Engineer: The site on ferredoxin:thioredoxin reductase mixes aromatic and cysteine side chains with many charged ones, so a binder has to cover nonpolar surface while accommodating the charges around it. Ours is a 75-residue minibinder.

The target sequence is MNGIEEARRFVERVARRRGWAINPDERFVSFLVEGLARQRDRHGYYLCPCRESWEDREKDRDVVCPCVYAEADIAEYGQCFCGLFFSREAAREGREARSIPERRPPERCP

The starting binder is QEEFEELLTELIEKLQHNFFMNAFRLVKRLQRESGLSSEDATEILRAMFRRFAEEHGVDPEEFEELKDYFLKLIR

A model of the two together, with the target as the first chain:
Amino acid sequence: MNGIEEARRFVERVARRRGWAINPDERFVSFLVEGLARQRDRHGYYLCPCRESWEDREKDRDVVCPCVYAEADIAEYGQCFCGLFFSREAAREGREARSIPERRPPERCP
Amino acid sequence: QEEFEELLTELIEKLQHNFFMNAFRLVKRLQRESGLSSEDATEILRAMFRRFAEEHGVDPEEFEELKDYFLKLIR
């Protein structure tokens, strides 16, 4: 199983376990899934493709997908920071991913 | 010849993917560190995408779809 297929199955498993929808934009989702696969190849874990790495697993742990901020972001804005996961309601309404405020504290950012 | 073309295609696609993600991450960092406005961040990202397309002869239709999507994540 290639790394992109593994990352897609991971994303599907996360959405299922958390009760989230995956962004219906297939092209963008495929792009983010490839990003996750590359992050795993590079760092050894599914680091959020939209965030920078400390090059240190412990310092990065809050933004390993699904990041610790995703639940609050989805509850408040209907989507996670990268726009990979949506609330079921946001997906059903046909919302597009958009910019949301960074919930990660500045001192946690590289 | 065909093996080289397949390898080159894969490398170019990887370069394009890395460009989109690196540009997006850089602009988000500038927003965080400098308080860059959504308007300025959008203009910077648009300029980076335009220069990349001009320098690398990227398929304009495919590039435009991804560009527009990433710009929505900046605004």

Analyst: Every structure and outcome here is computed from models of the interface, not measured. Binder helix 1 runs past target F31, R38 and the loop from P49 to E52. Helix 3 meets target R27, F28 and F31, and the binder's tail lies against target S99.

Engineer: What happens with R25Q, L66K and Y69E together?

Analyst: Binder R25 hydrogen-bonds to the backbone of target P49 and lies along C50, R51 and E52, near the like charge of R42. L66 touches target R27 and F31, while Y69 hydrogen-bonds to N23 and contacts D25, F28 and A97. Predicted binding is weaker, with no reliable placement of the binder. Two new charges beside the target's phenylalanines may be costly, but the substitutions cannot be separated.

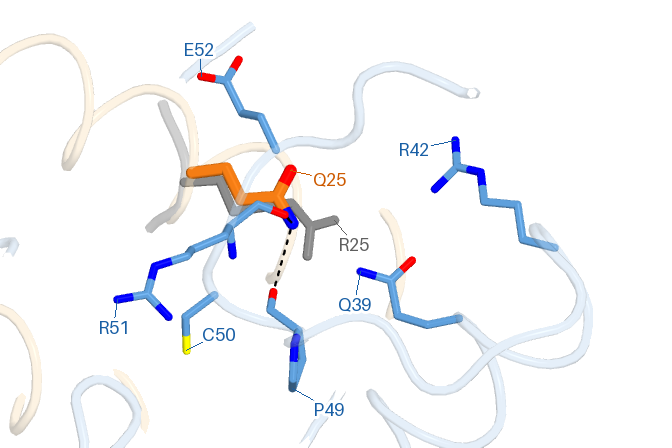
R25Q near target R42 and P49 to E52, with the old side chain gray, the new one orange and target residues blue. Dashes in these pictures mark polar contacts in a single prediction; the text counts only contacts that most of the models share.

Engineer: And H17M alone?

Analyst: Binder H17 hydrogen-bonds to the backbone of target F31 and G35 and rests against F31, E34 and R38. Predicted affinity falls sharply, and the docking becomes uncertain. Methionine cannot replace those hydrogen bonds, which may matter in this version of the binder.

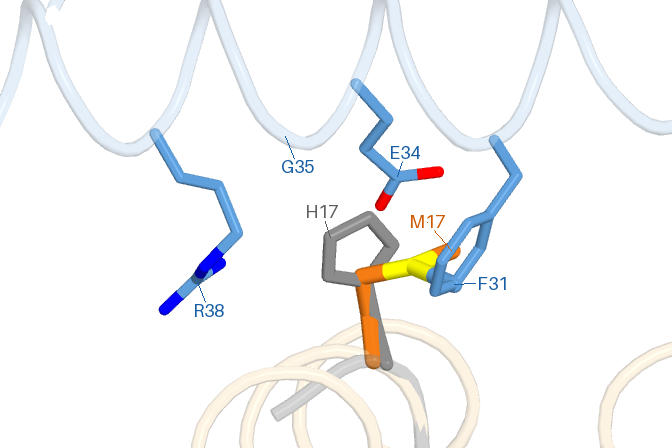
H17M beside target F31, E34, G35 and R38.

Engineer: Suppose H17M comes with L66A.

Analyst: That replaces both the histidine and the leucine touching target R27 and F31. Predicted binding is weaker than for the starting design, again without a dependable pose. The drop is milder than with H17M alone, though no contacts are available to explain why.

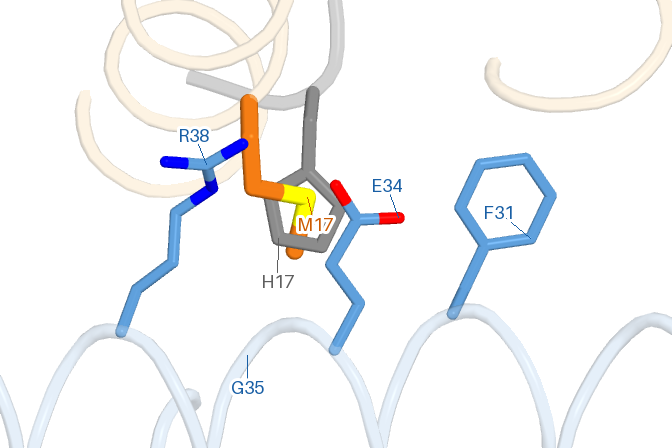
H17M and the surrounding target F31, E34, G35 and R38.

Engineer: How about F24V, E62K and R75H?

Analyst: Binder F24 sits against target C50, E62 only grazes R27, and R75 makes a backbone hydrogen bond to S99. Predicted affinity falls a long way, and no clear pose emerges. Less cover for C50 or a positive charge near R27 could each contribute.

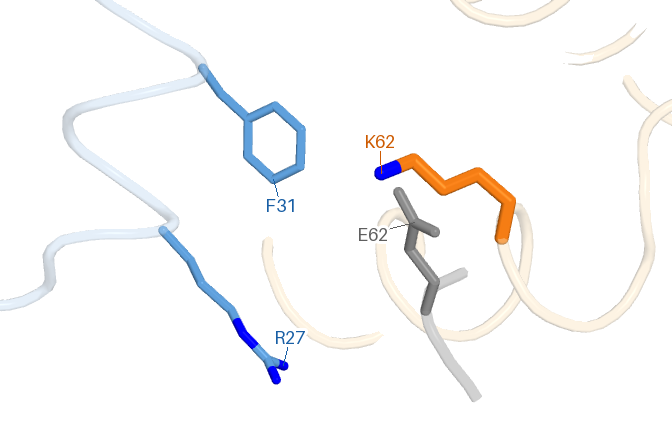
E62K near target R27 and F31.

Engineer: What do E62Q and Y69I do?

Analyst: They replace the glutamate at the edge of target R27 and the tyrosine spanning N23, D25, F28 and A97. Predicted binding is about unchanged. Q62 makes no lasting contact and I69 touches only target F28. Binder K28 loses its hydrogen bond to S99, and F70 leaves F28. The tyrosine's wider reach appears dispensable.

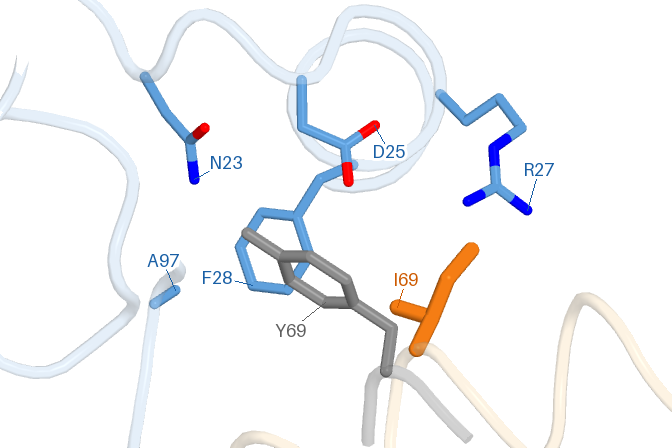
Y69I among target N23, D25, R27, F28 and A97.

Engineer: Then Y69T by itself?

Analyst: This replaces the same ring and its hydrogen bond to target N23. Predicted affinity holds level, so the starting design remains the running best. T69 keeps the contact with target F28, and binder E65 settles against R27. A small side chain seems sufficient here.

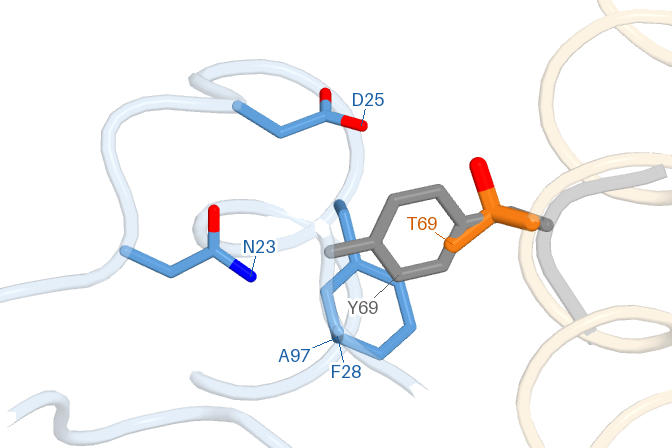
Y69T with target N23, D25, F28 and A97.

Engineer: What about F24Y?

Analyst: It adds a hydroxyl to the binder ring that covers target C50. Predicted binding is much weaker, and the binder's position is unresolved. The hydroxyl may be crowded or buried without a partner, suggesting a close, nonpolar fit.

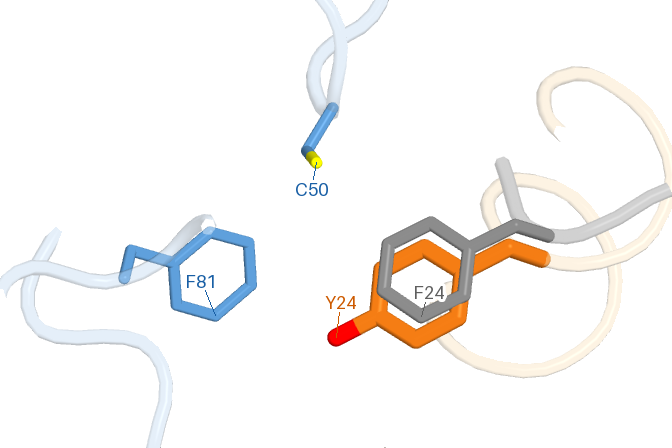
F24Y next to target C50 and F81.

Engineer: And H17Y with Y69S?

Analyst: Binder H17 bonds to the backbone of target F31 and G35, and Y69 to N23. Predicted affinity stays about where it was. Y17 lies against target F31, G35 and R38 without those bonds, while S69 hydrogen-bonds to D25 and touches F28. Binder L73 gains target C82, and R25 loses C50. The gains and losses may cancel.

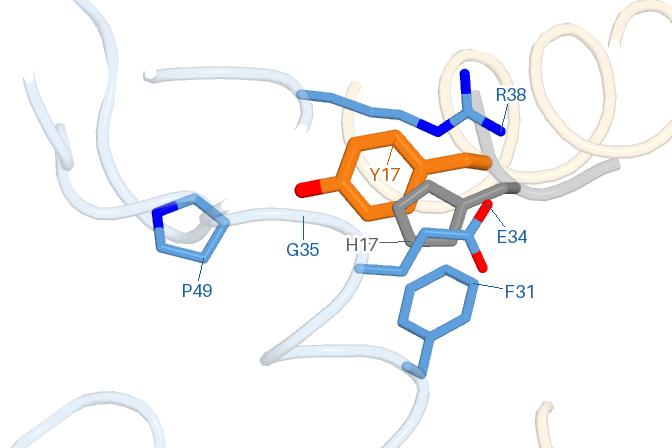
H17Y against target F31, E34, G35, R38 and P49.

Engineer: How does N18D fare with Y69T?

Analyst: Binder N18 only brushes target R38 and R42, and Y69 still reaches N23, D25, F28 and A97. Predicted affinity rises, making this variant the running best. D18 forms salt bridges with both arginines. T69 hydrogen-bonds to target D25 and touches F28, while binder H17 comes off R38. Since Y69T alone is neutral, the likely source of the gain is an acid facing two positive charges.

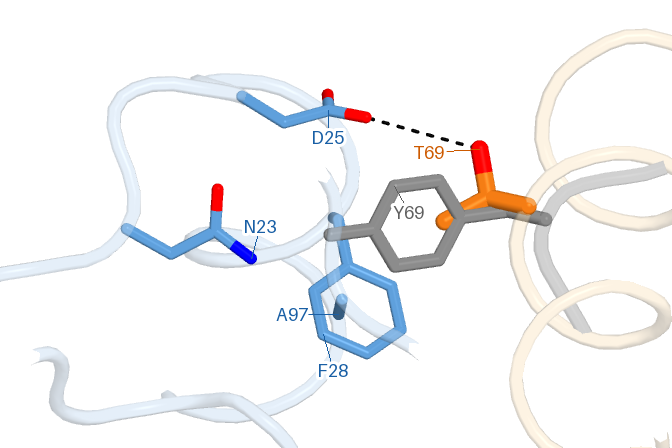
Y69T alongside target N23, D25, F28 and A97.

Engineer: From there, R29P and I74G?

Analyst: Binder R29 forms a salt bridge with target E52, and I74 is marginally in contact with S99. Predicted binding is far weaker, with no trustworthy pose. Proline removes the charge pair, and both proline and glycine tend to destabilize helices, so the binder's shape may suffer too.

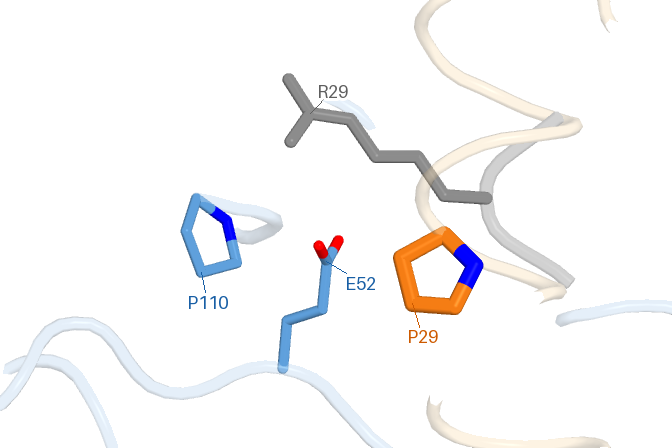
R29P near target E52 and P110, with the variant laid onto the earlier design's pose.

Engineer: What follows from D18N and F20Q?

Analyst: Binder D18 pairs with target R38 and R42, and F20 touches F31. Predicted affinity falls steeply, and the docking is unreliable. Earlier designs dock with N18, so trading an aromatic contact for a polar glutamine probably adds to the loss of the salt bridges.

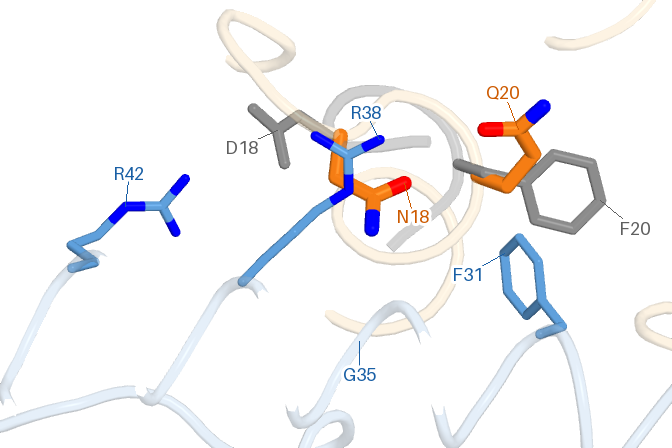
D18N and F20Q with target F31, G35, R38 and R42.

Engineer: And D18E with R75K?

Analyst: Both preserve charge, at the aspartate bridging target R38 and R42 and at the arginine that now just skims S99. Predicted binding is essentially the same, and neither is kept. E18 pairs with R38 only, and K75 stays peripheral. Binder H17 regains R38, while T69 loses its bond to D25. Charge seems to matter more than length at position 18.

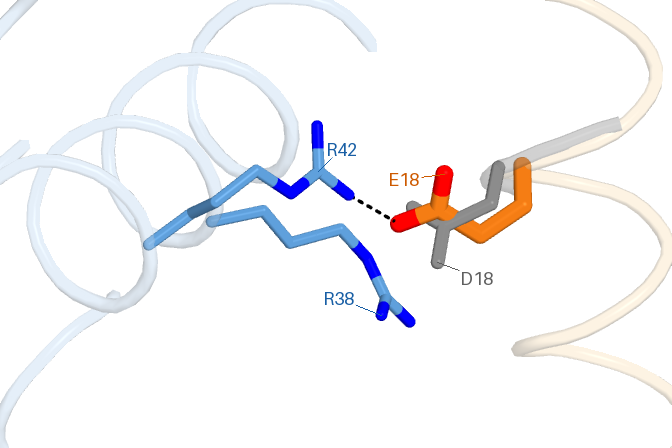
D18E facing target R38 and R42.

Engineer: What does H17Y do alone on the running best?

Analyst: Here binder H17 bonds to the backbone of target F31 and G35 and touches F31 and E34. Predicted affinity falls. Y17 contacts F31, E34, G35 and R38 and keeps the G35 bond, but binder R25 leaves target C50 and T69 loses D25. The larger ring may shift the binder, at a cost that depends on the other residues present.

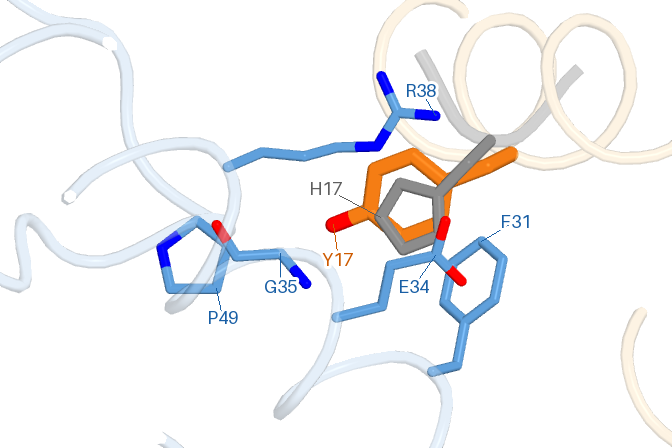
H17Y amid target F31, E34, G35, R38 and P49.

Engineer: How about L11R and F70L?

Analyst: Binder L11 has no persistent target contact, and F70 lies against F28 and F31. Predicted binding is stronger, and this becomes the running best. R11 also stays clear of the target, and L70 touches just F31. Binder T69 gains F31 but loses D25, K72 switches its salt bridge from target E96 to D25, and F20 leaves F31. The smaller leucine may let helix 3 settle differently, although an indirect effect of R11 is possible.

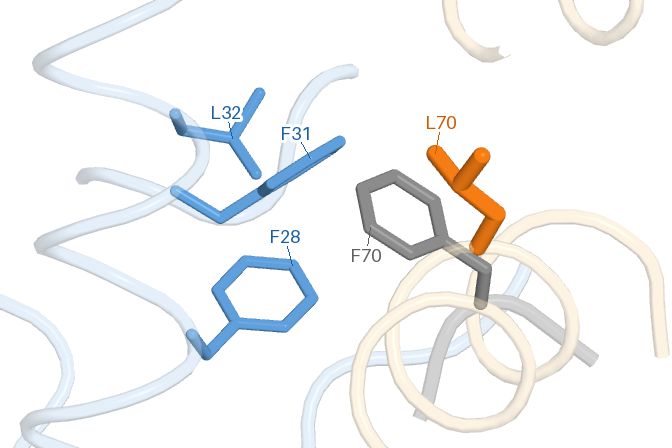
F70L beside target F28, F31 and L32.

Engineer: And L66M, T69A and L70S?

Analyst: All three binder positions touch target F31, and T69 also meets F28. Predicted affinity falls. M66 and A69 keep those contacts, whereas S70 hardly reaches F31. A small polar residue probably covers that ring poorly, though the serine is not tested alone.

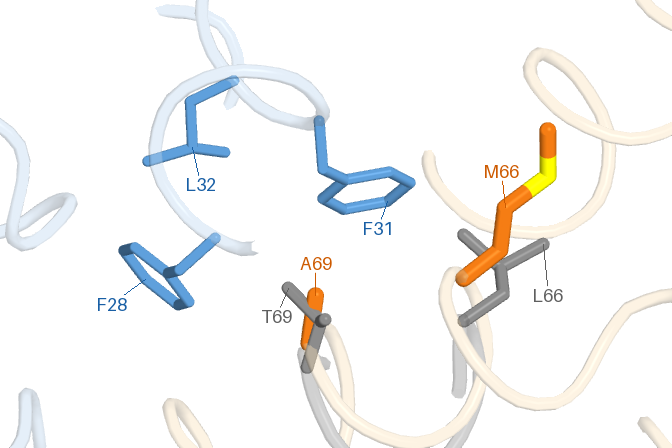
T69A and L66M near target F28, F31 and L32.

Engineer: What does H17M do in the present background?

Analyst: Binder H17 now hydrogen-bonds only to the backbone of target F31, and touches F31 and E34. Predicted affinity rises, so M17 joins the running best. It contacts only E34. Binder E65 gains target F31, but M21 loses F31 and C50, and L70 loses F31. These contacts do not explain the gain. The same substitution is strongly unfavorable in the starting design, so the histidine's bonds perhaps matter less once other positions have changed.

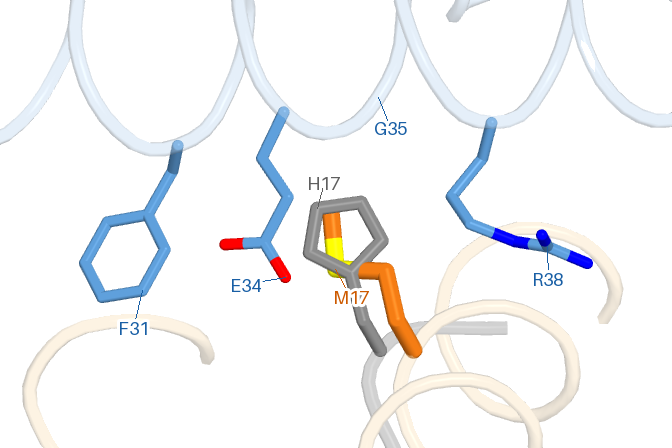
H17M shown with target F31, E34, G35 and R38.

Engineer: What about F63V, E65V and L66A?

Analyst: Binder F63 has no regular target contact, E65 forms a salt bridge with R27 and touches F31, and L66 also touches F31. Predicted binding is stronger, and all three are kept. V63 stays off the target, V65 only grazes R27 and F31, and A66 still meets F31. Binder M17 now reaches F31, G35 and R38 as well. Less bulk on helix 3 may let helix 1 sit closer, but no single substitution can take the credit.

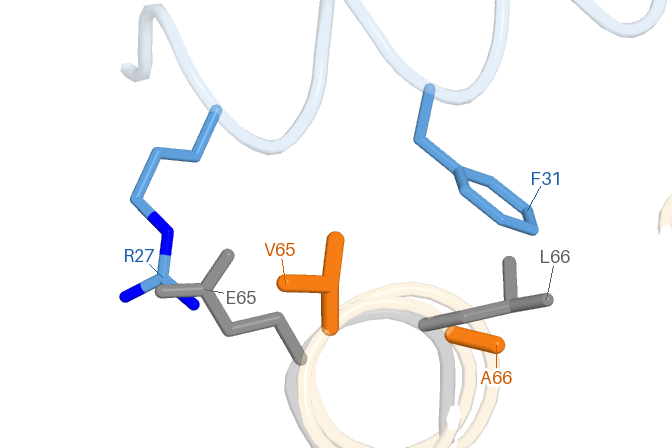
E65V and L66A near target R27 and F31.

Engineer: Which design comes out best overall?

Analyst: That last variant, which carries L11R, H17M, N18D, F63V, E65V, L66A, Y69T and F70L. Its predicted binding is far stronger than the starting design's, and its interface is modelled with confidence.

Its sequence is QEEFEELLTERIEKLQMDFFMNAFRLVKRLQRESGLSSEDATEILRAMFRRFAEEHGVDPEEVEVAKDTLLKLIR

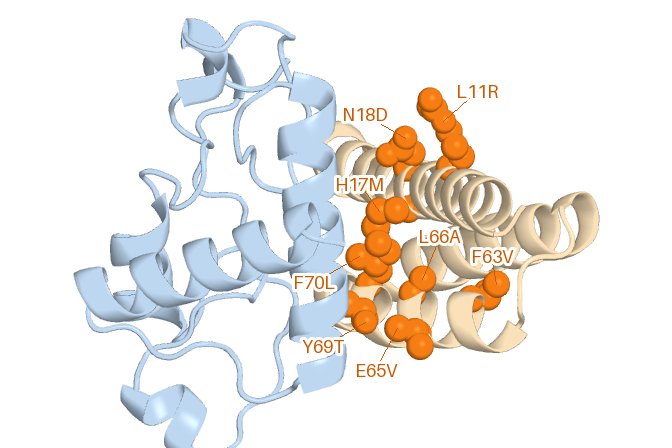
The final complex, with the target pale blue, the binder pale orange and side chains that differ from the start as orange spheres.

Engineer: So what does this target want from a binder?

Analyst: The predictions favor nonpolar cover for target F31 and F28, supplied by binder M17, F20, M21, A66, L70 and L73 along with the small T69. Modest side chains suit that stretch of helix 3, and methionine at 17 is favored only with the other substitutions in place. Binder F24 is best left as phenylalanine against target C50.

Around that core, they favor an acid at binder 18 facing target R38. The best design also keeps R25 along the P49 loop, R29 and R32 paired with target E52, K72 paired with D25, and backbone hydrogen bonds from its tail to S99. They argue against tyrosine at 24 and, less firmly because those substitutions come in groups, against polar or charged residues at 20, 66 and 70 and proline or glycine within the helices.